Biochemist: A loop tryptophan sits beside helices at this site on our target, an SCP2 sterol-binding domain-containing protein from Pseudomonadota.

The target sequence is: MQDESVLLPGLRKLAQRWEQSGHQLMSRRLEGALGREFRFECHGEEPLFLRLEPNGASVGPALPDRQPHATIAMGAQDWKRVLSGRWSVMTVVLGGRANFPKHERRYIMQLSMVMQALLLLEA

The starting minibinder, 91 residues long, is: MLSYEEIMKVVEKMVEKRVKEAYEEMKKEPEDEFFVIGNKVAKKLLKESLKFLKEQGLSKKEAMDIALMGLQAYNIGFTAAAKEVKKEKNQ

Predicted structure:
Amino acid sequence: MQDESVLLPGLRKLAQRWEQSGHQLMSRRLEGALGREFRFECHGEEPLFLRLEPNGASVGPALPDRQPHATIAMGAQDWKRVLSGRWSVMTVVLGGRANFPKHERRYIMQLSMVMQALLLLEA
Amino acid sequence: MLSYEEIMKVVEKMVEKRVKEAYEEMKKEPEDEFFVIGNKVAKKLLKESLKFLKEQGLSKKEAMDIALMGLQAYNIGFTAAAKEVKKEKNQ
Repeated sequence: MQDESVLLPGLRKLAQRWEQSGHQLMSRRLEGALGREFRFECHGEEPLFLRLEPNGASVGPALPDRQPHATIAMGAQDWKRVLSGRWSVMTVVLGGRANFPKHERRYIMQLSMVMQALLLLEA
Repeated sequence: MLSYEEIMKVVEKMVEKRVKEAYEEMKKEPEDEFFVIGNKVAKKLLKESLKFLKEQGLSKKEAMDIALMGLQAYNIGFTAAAKEVKKEKNQ
């Protein structure tokens, strides 16, 4: 039991928070992430997707024949800090620690705001 | 009862205050603590701004919209402050 996924528990937590209350509290600032599929990459594990819909969220293995709206990659330690809520994903992205195609920056900024809101609003 | 413009001014002042707080904390710490500082202060700002906005009688959705606008402005200001502190420490 040594190399458990860094991404999967964190993405499932985000999906759960979205389903429980997040999408019902959405401002227009977060609507840009709806209906979008995001690919998450972490060194040493299979890529995963997160998709947010008005009526729910889904997480799963990234399918090779699907074209995500955006892809974001970080190292495992950075993902651990981001997904635990210790680091803001938005400031990690603005600070240049995340890797993503330049033309996808707008989608990555929208994703980062959604993640920041979901992680900061926990009790 | 505050107008929308007055509410926005209060939120802007909250953002400026928290960016300055993060800047001053980063000056005291090594670079590897900057993101922890940034997130800690961001949480303070989000809680403070949401409380204020709900006290103004805004709906939950309206309050969230303005609070996230402020949080985004904070994130931008924080990033600039972090770059400035890095330059000061490298001199």

How should I read the trials?

Structural biologist: The interfaces are computer models, and every effect on binding is calculated from them, not measured. Each trial makes replacements in the binder and is compared with the best design so far.

Biochemist: What happens with K61Y and D65W?

Structural biologist: In binder helix 3, K61 rests against target M26, while D65 touches target S27 and forms salt bridges with R28 and R29. The variant is expected to be a much weaker binder. It has no reliable placement, perhaps because the salt bridges are lost, though neither replacement is isolated.

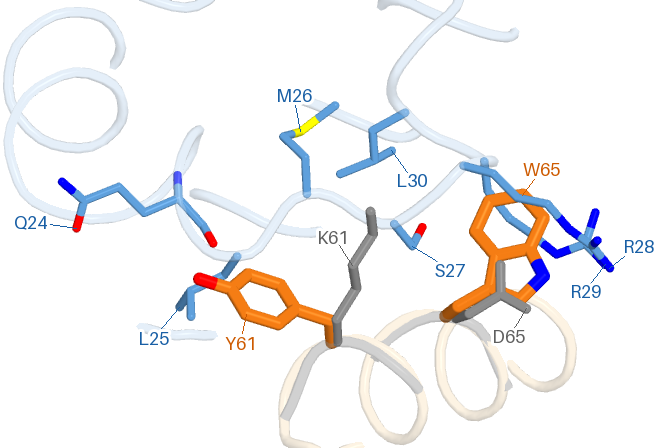
K61Y and D65W overlaid on the earlier pose near target M26, R28 and R29, with old side chains gray, new ones orange and target residues blue. Only one of the repeated predictions is pictured each time, with dashes for its possible hydrogen bonds; the text follows the consensus of the predictions, so the two can differ.

Biochemist: And K60E?

Structural biologist: K60, in helix 3, has no lasting target contact. This replacement is predicted to be strongly beneficial and is carried forward. E60 only grazes target Q24, and binder Q72 gains target M90. Those contacts explain little, but negative charge may suit the target's nearby arginines.

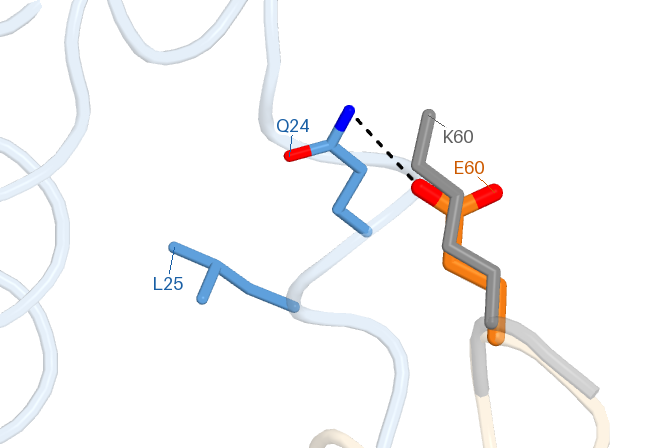
K60E beside target Q24 and L25.

Biochemist: What about Q72Y?

Structural biologist: Q72 lies in helix 3 against target M90 and M113. Tyrosine is predicted to be deleterious. It keeps both partners, and binder I76 gains target L94, so the contacts leave the decline unexplained.

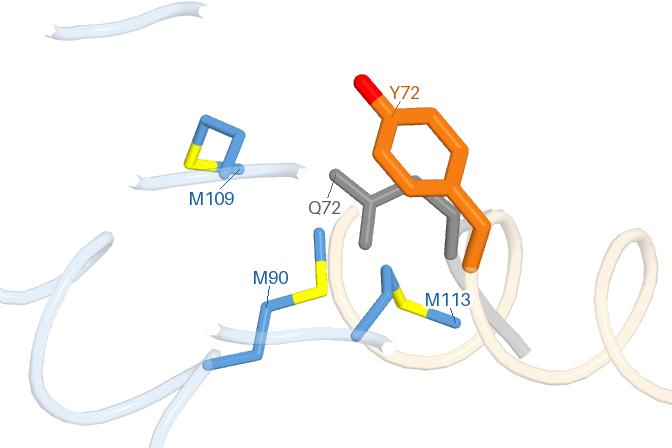
Q72Y with target M90 and M113.

Biochemist: How does N75L fare?

Structural biologist: N75, in helix 3, nestles against target M90 and T91 and hydrogen-bonds to Q116. The leucine variant is expected to be a much weaker binder. It touches all three, but its side chain cannot hydrogen-bond. A new bond from binder N39 to target Q116 apparently fails to compensate.

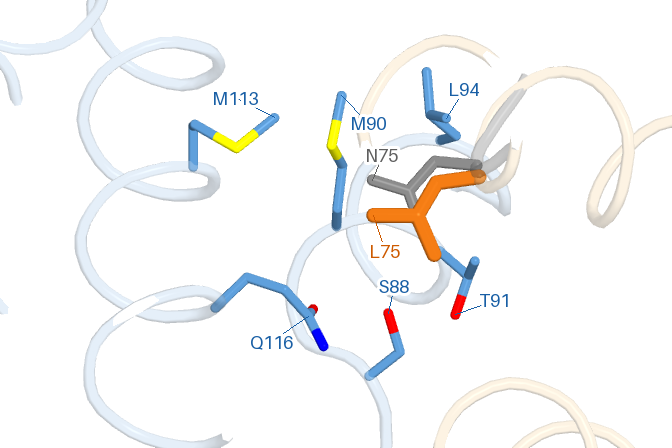
N75L among target M90, T91 and Q116.

Biochemist: Suppose F35Y, V36T, K61E and Q72E come together?

Structural biologist: In helix 2, F35 contacts target W87, T91, V92 and R97, and V36 meets target R86. K61 touches target M26, and Q72 target M90 and M113. The set is predicted to be beneficial and becomes the best design so far. Y35 keeps the same partners, T36 hydrogen-bonds to target R86 and W87, E61 skims target M26 to R28, and E72 forms a salt bridge with target R29. Binder N39 also bonds to target Q116. The added polar pairings probably help, but no single replacement can take credit.

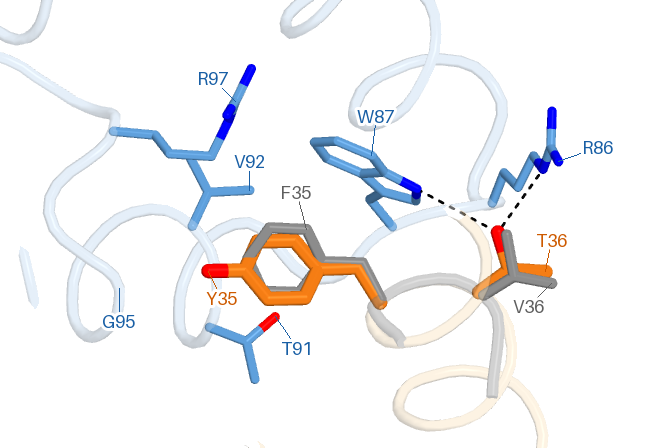
F35Y and V36T near target R86, W87, T91 and R97.

Biochemist: Then E61A?

Structural biologist: E61 lightly brushes target M26, S27 and R28. With alanine, the design is expected to be a weaker binder. The touch on R28 disappears, suggesting that even a loose approach between opposite charges is useful.

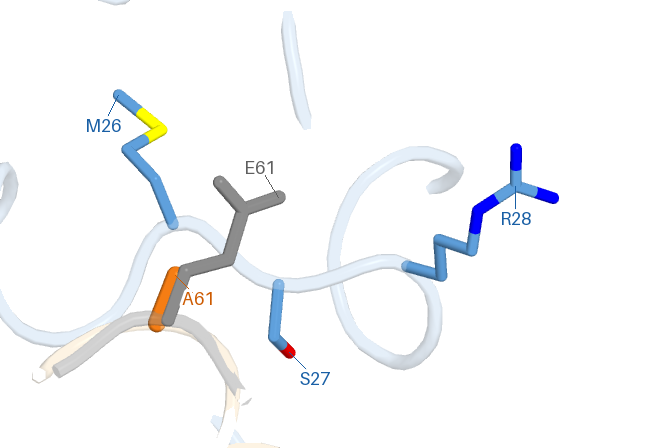
E61A beside target M26, S27 and R28.

Biochemist: What do Y35E, M69Q, N75L and I76E do?

Structural biologist: Y35 covers the target's W87 patch, M69 meets target R29, N75 bonds to target Q116, and I76 grazes target L94. The combination is predicted to be strongly deleterious. E35 retains only W87, Q69 scarcely reaches R29, L75 loses Q116, and E76 still grazes L94. Binder E33 and T36 also release target R86. Lost aromatic packing and polar bonds may both contribute.

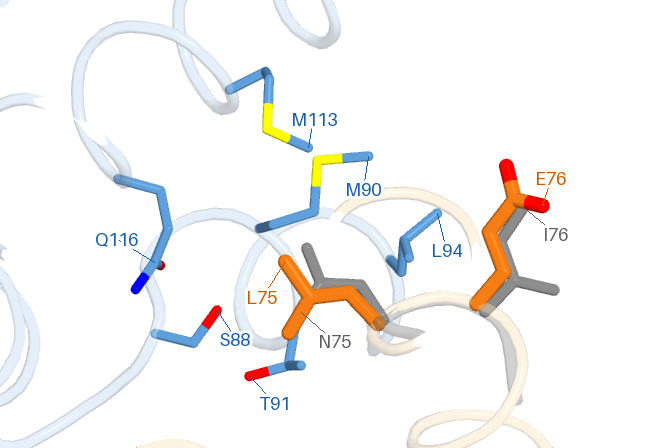
N75L and I76E near target M90, T91, L94 and Q116.

Biochemist: And N75V alone?

Structural biologist: N75 holds target M90, T91 and Q116. Valine is predicted to be strongly deleterious. It touches target M90, T91 and L94 but makes no bond to Q116, and binder E33 and T36 lose target R86. Greasy contact seems a poor substitute for the amide.

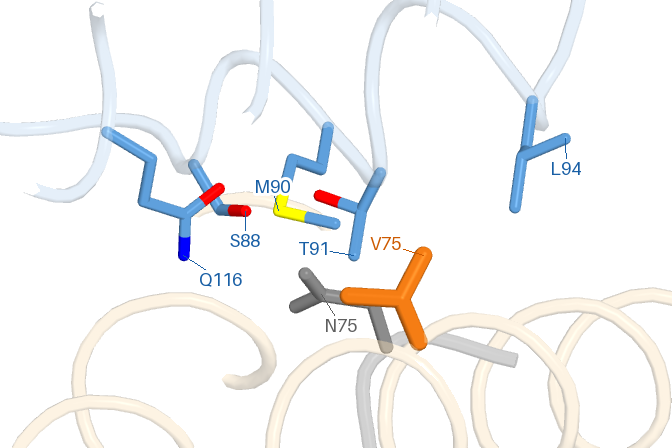
N75V among target M90, T91, L94 and Q116.

Biochemist: What follows from N39V?

Structural biologist: From helix 2, N39 lies along target R86, W87 and S88, hydrogen-bonding to the G85 backbone and to Q116. This variant is expected to be a far weaker binder. No dependable pose emerges, plausibly because valine's side chain can make neither bond.

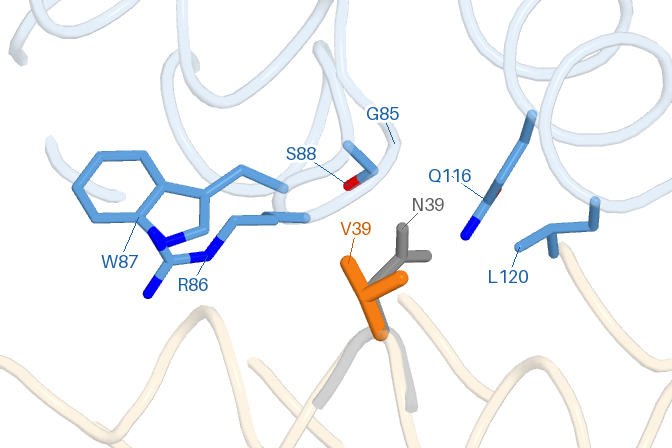
N39V with target G85 to S88 and Q116.

Biochemist: How about M64E with N75Q?

Structural biologist: M64, in helix 3, leans on target L25, and N75 bonds to target Q116. The pair is predicted to be strongly deleterious, and its placement is uncertain. A charge against leucine or an overlong amide could be responsible.

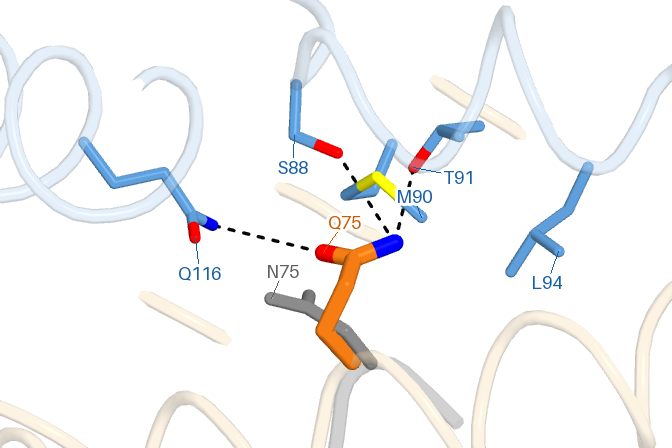
N75Q near target M90, T91 and Q116.

Biochemist: What of S49A and A82M?

Structural biologist: Neither S49 in helix 2 nor A82 in helix 3 consistently touches the target. The variant is expected to be a stronger binder, and both replacements stay. The new residues make no steady contact either, and binder E33 loses its salt bridge to target R86, so contacts don't explain the gain.

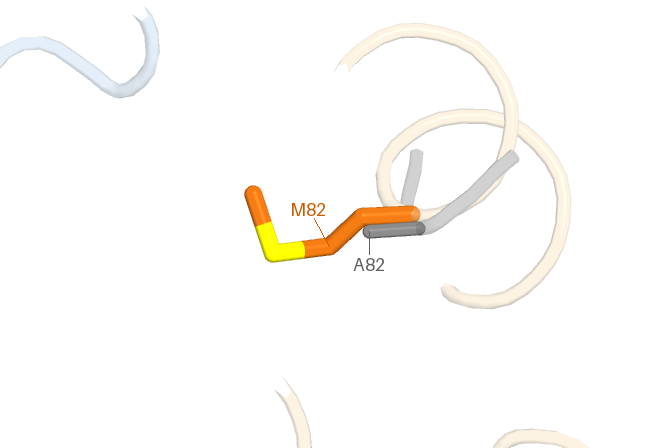
A82M, with no target residue close enough to draw.

Biochemist: And F78Y?

Structural biologist: F78, in helix 3, rests on target T91. Adding the hydroxyl is predicted to be deleterious. Y78 keeps that contact, so the cause is unclear; partly burying a polar group might carry a cost.

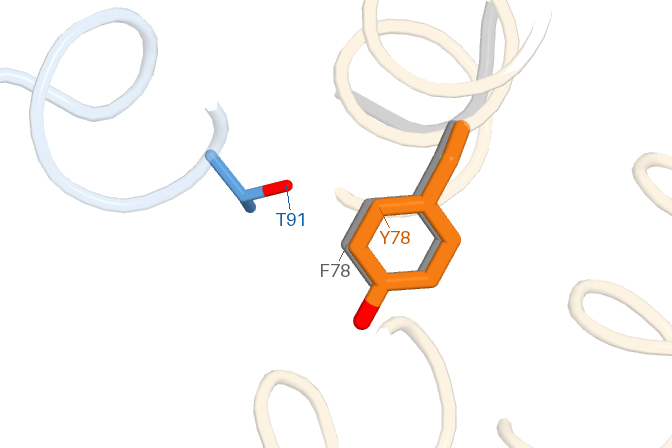
F78Y beside target T91.

Biochemist: Take Y35F, T36Q, E61D and D65H together.

Structural biologist: Y35 covers the target's W87 patch, T36 bonds to that tryptophan, and E61 and D65 now pair with target R28 and R29, respectively. The result is expected to be a weaker binder. F35 loses target T91, Q36 bonds to target R86 instead, D61 keeps its salt bridge, and H65 leaves R29 for R28. Binder E62 and E72 gain salt bridges to those arginines, apparently too little to offset the combined losses.

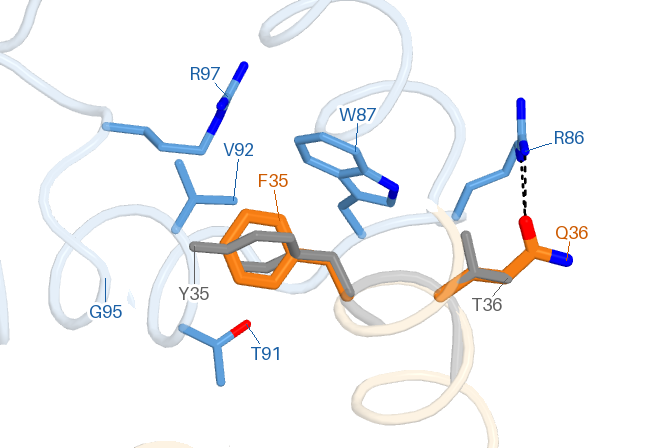
Y35F and T36Q near target R86, W87 and T91.

Biochemist: What does L46K do?

Structural biologist: L46, in helix 2, sits against target L120 and L121. Lysine is predicted to be strongly deleterious. The binder finds no convincing pose, probably because a charge suits those two leucines poorly.

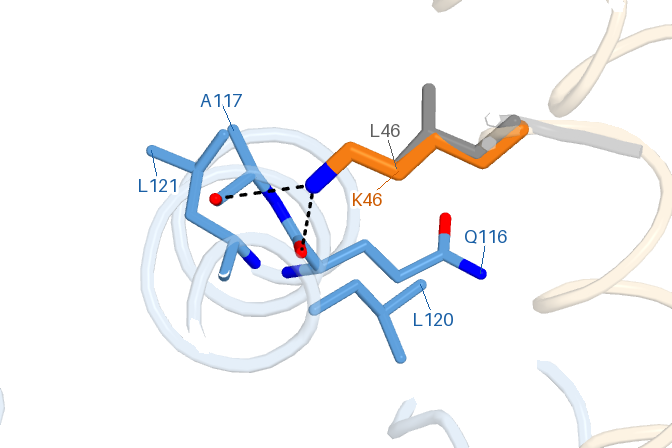
L46K beside target L120 and L121.

Biochemist: And N75T?

Structural biologist: N75 combines contact with target M90 and T91 with its bond to Q116. The threonine variant is expected to be a much weaker binder. It gains target L94 but loses Q116, while binder L46 loses target L121. Polarity alone seems insufficient without asparagine's geometry.

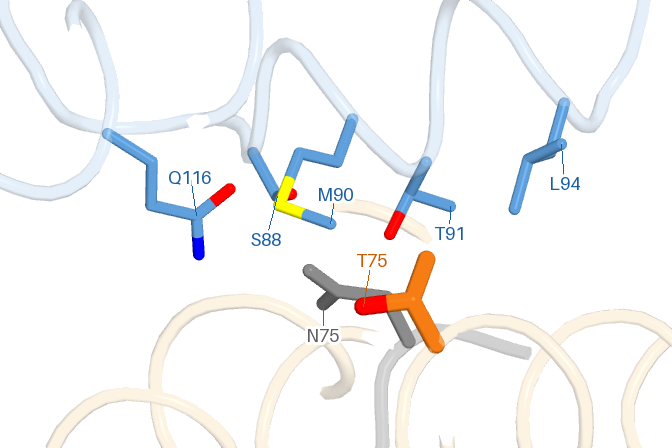
N75T among target M90, T91, L94 and Q116.

Biochemist: What about N39T, L50S, L68M and N75S?

Structural biologist: N39 and N75 both bond to target Q116, L50 grazes target L121, and L68 contacts target M26, R29 and M113. Together, the replacements are predicted to be strongly deleterious. T39 bonds to the target backbone at R86 and S88, S50 loses contact, M68 adds target V114 and A117, and S75 keeps only target M90. Losing both bonds to Q116 is a plausible cause, though the effects cannot be separated.

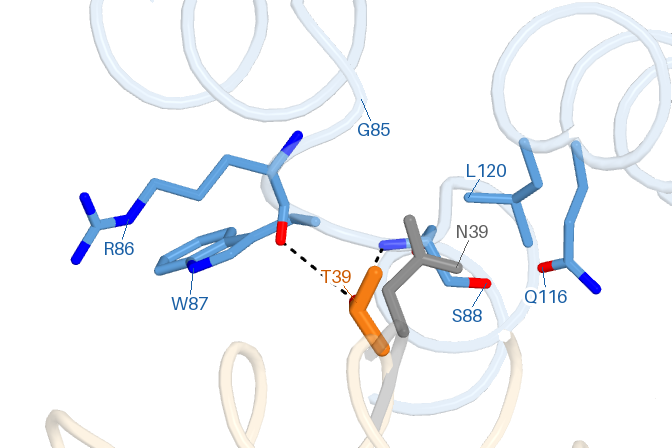
N39T with target G85 to S88 and Q116.

Biochemist: Which design is best overall?

Structural biologist: The one carrying F35Y, V36T, S49A, K60E, K61E, Q72E and A82M, which is expected to be a much stronger binder than the start and has a confidently modelled interface.

Its sequence is: MLSYEEIMKVVEKMVEKRVKEAYEEMKKEPEDEFYTIGNKVAKKLLKEALKFLKEQGLSEEEAMDIALMGLEAYNIGFTAAMKEVKKEKNQ

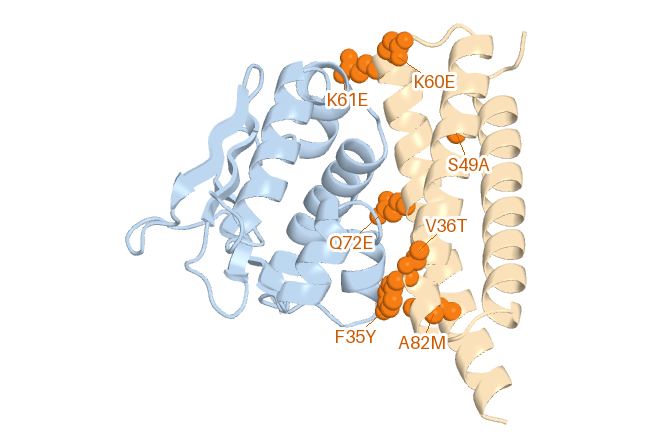
The final complex, with the target pale blue, the binder pale orange and side chains that differ from the start as orange spheres.

Biochemist: So what does this target want from a binder?

Structural biologist: The predictions favor asparagines at binder positions 39 and 75, both hydrogen-bonding to target Q116. Around them, they favor an aromatic ring at 35 and a small hydrogen-bonding residue at 36 against target W87, although those two change only in groups. Leucine at 46 suits target L120 and L121, and phenylalanine at 78 suits target T91. Acidic residues at 60, 61 and probably 65 complement the target stretch bearing R28 and R29. The predictions argue against replacing either asparagine, putting lysine at 46, using tyrosine at 72 or 78, or removing the negative charge that faces those arginines.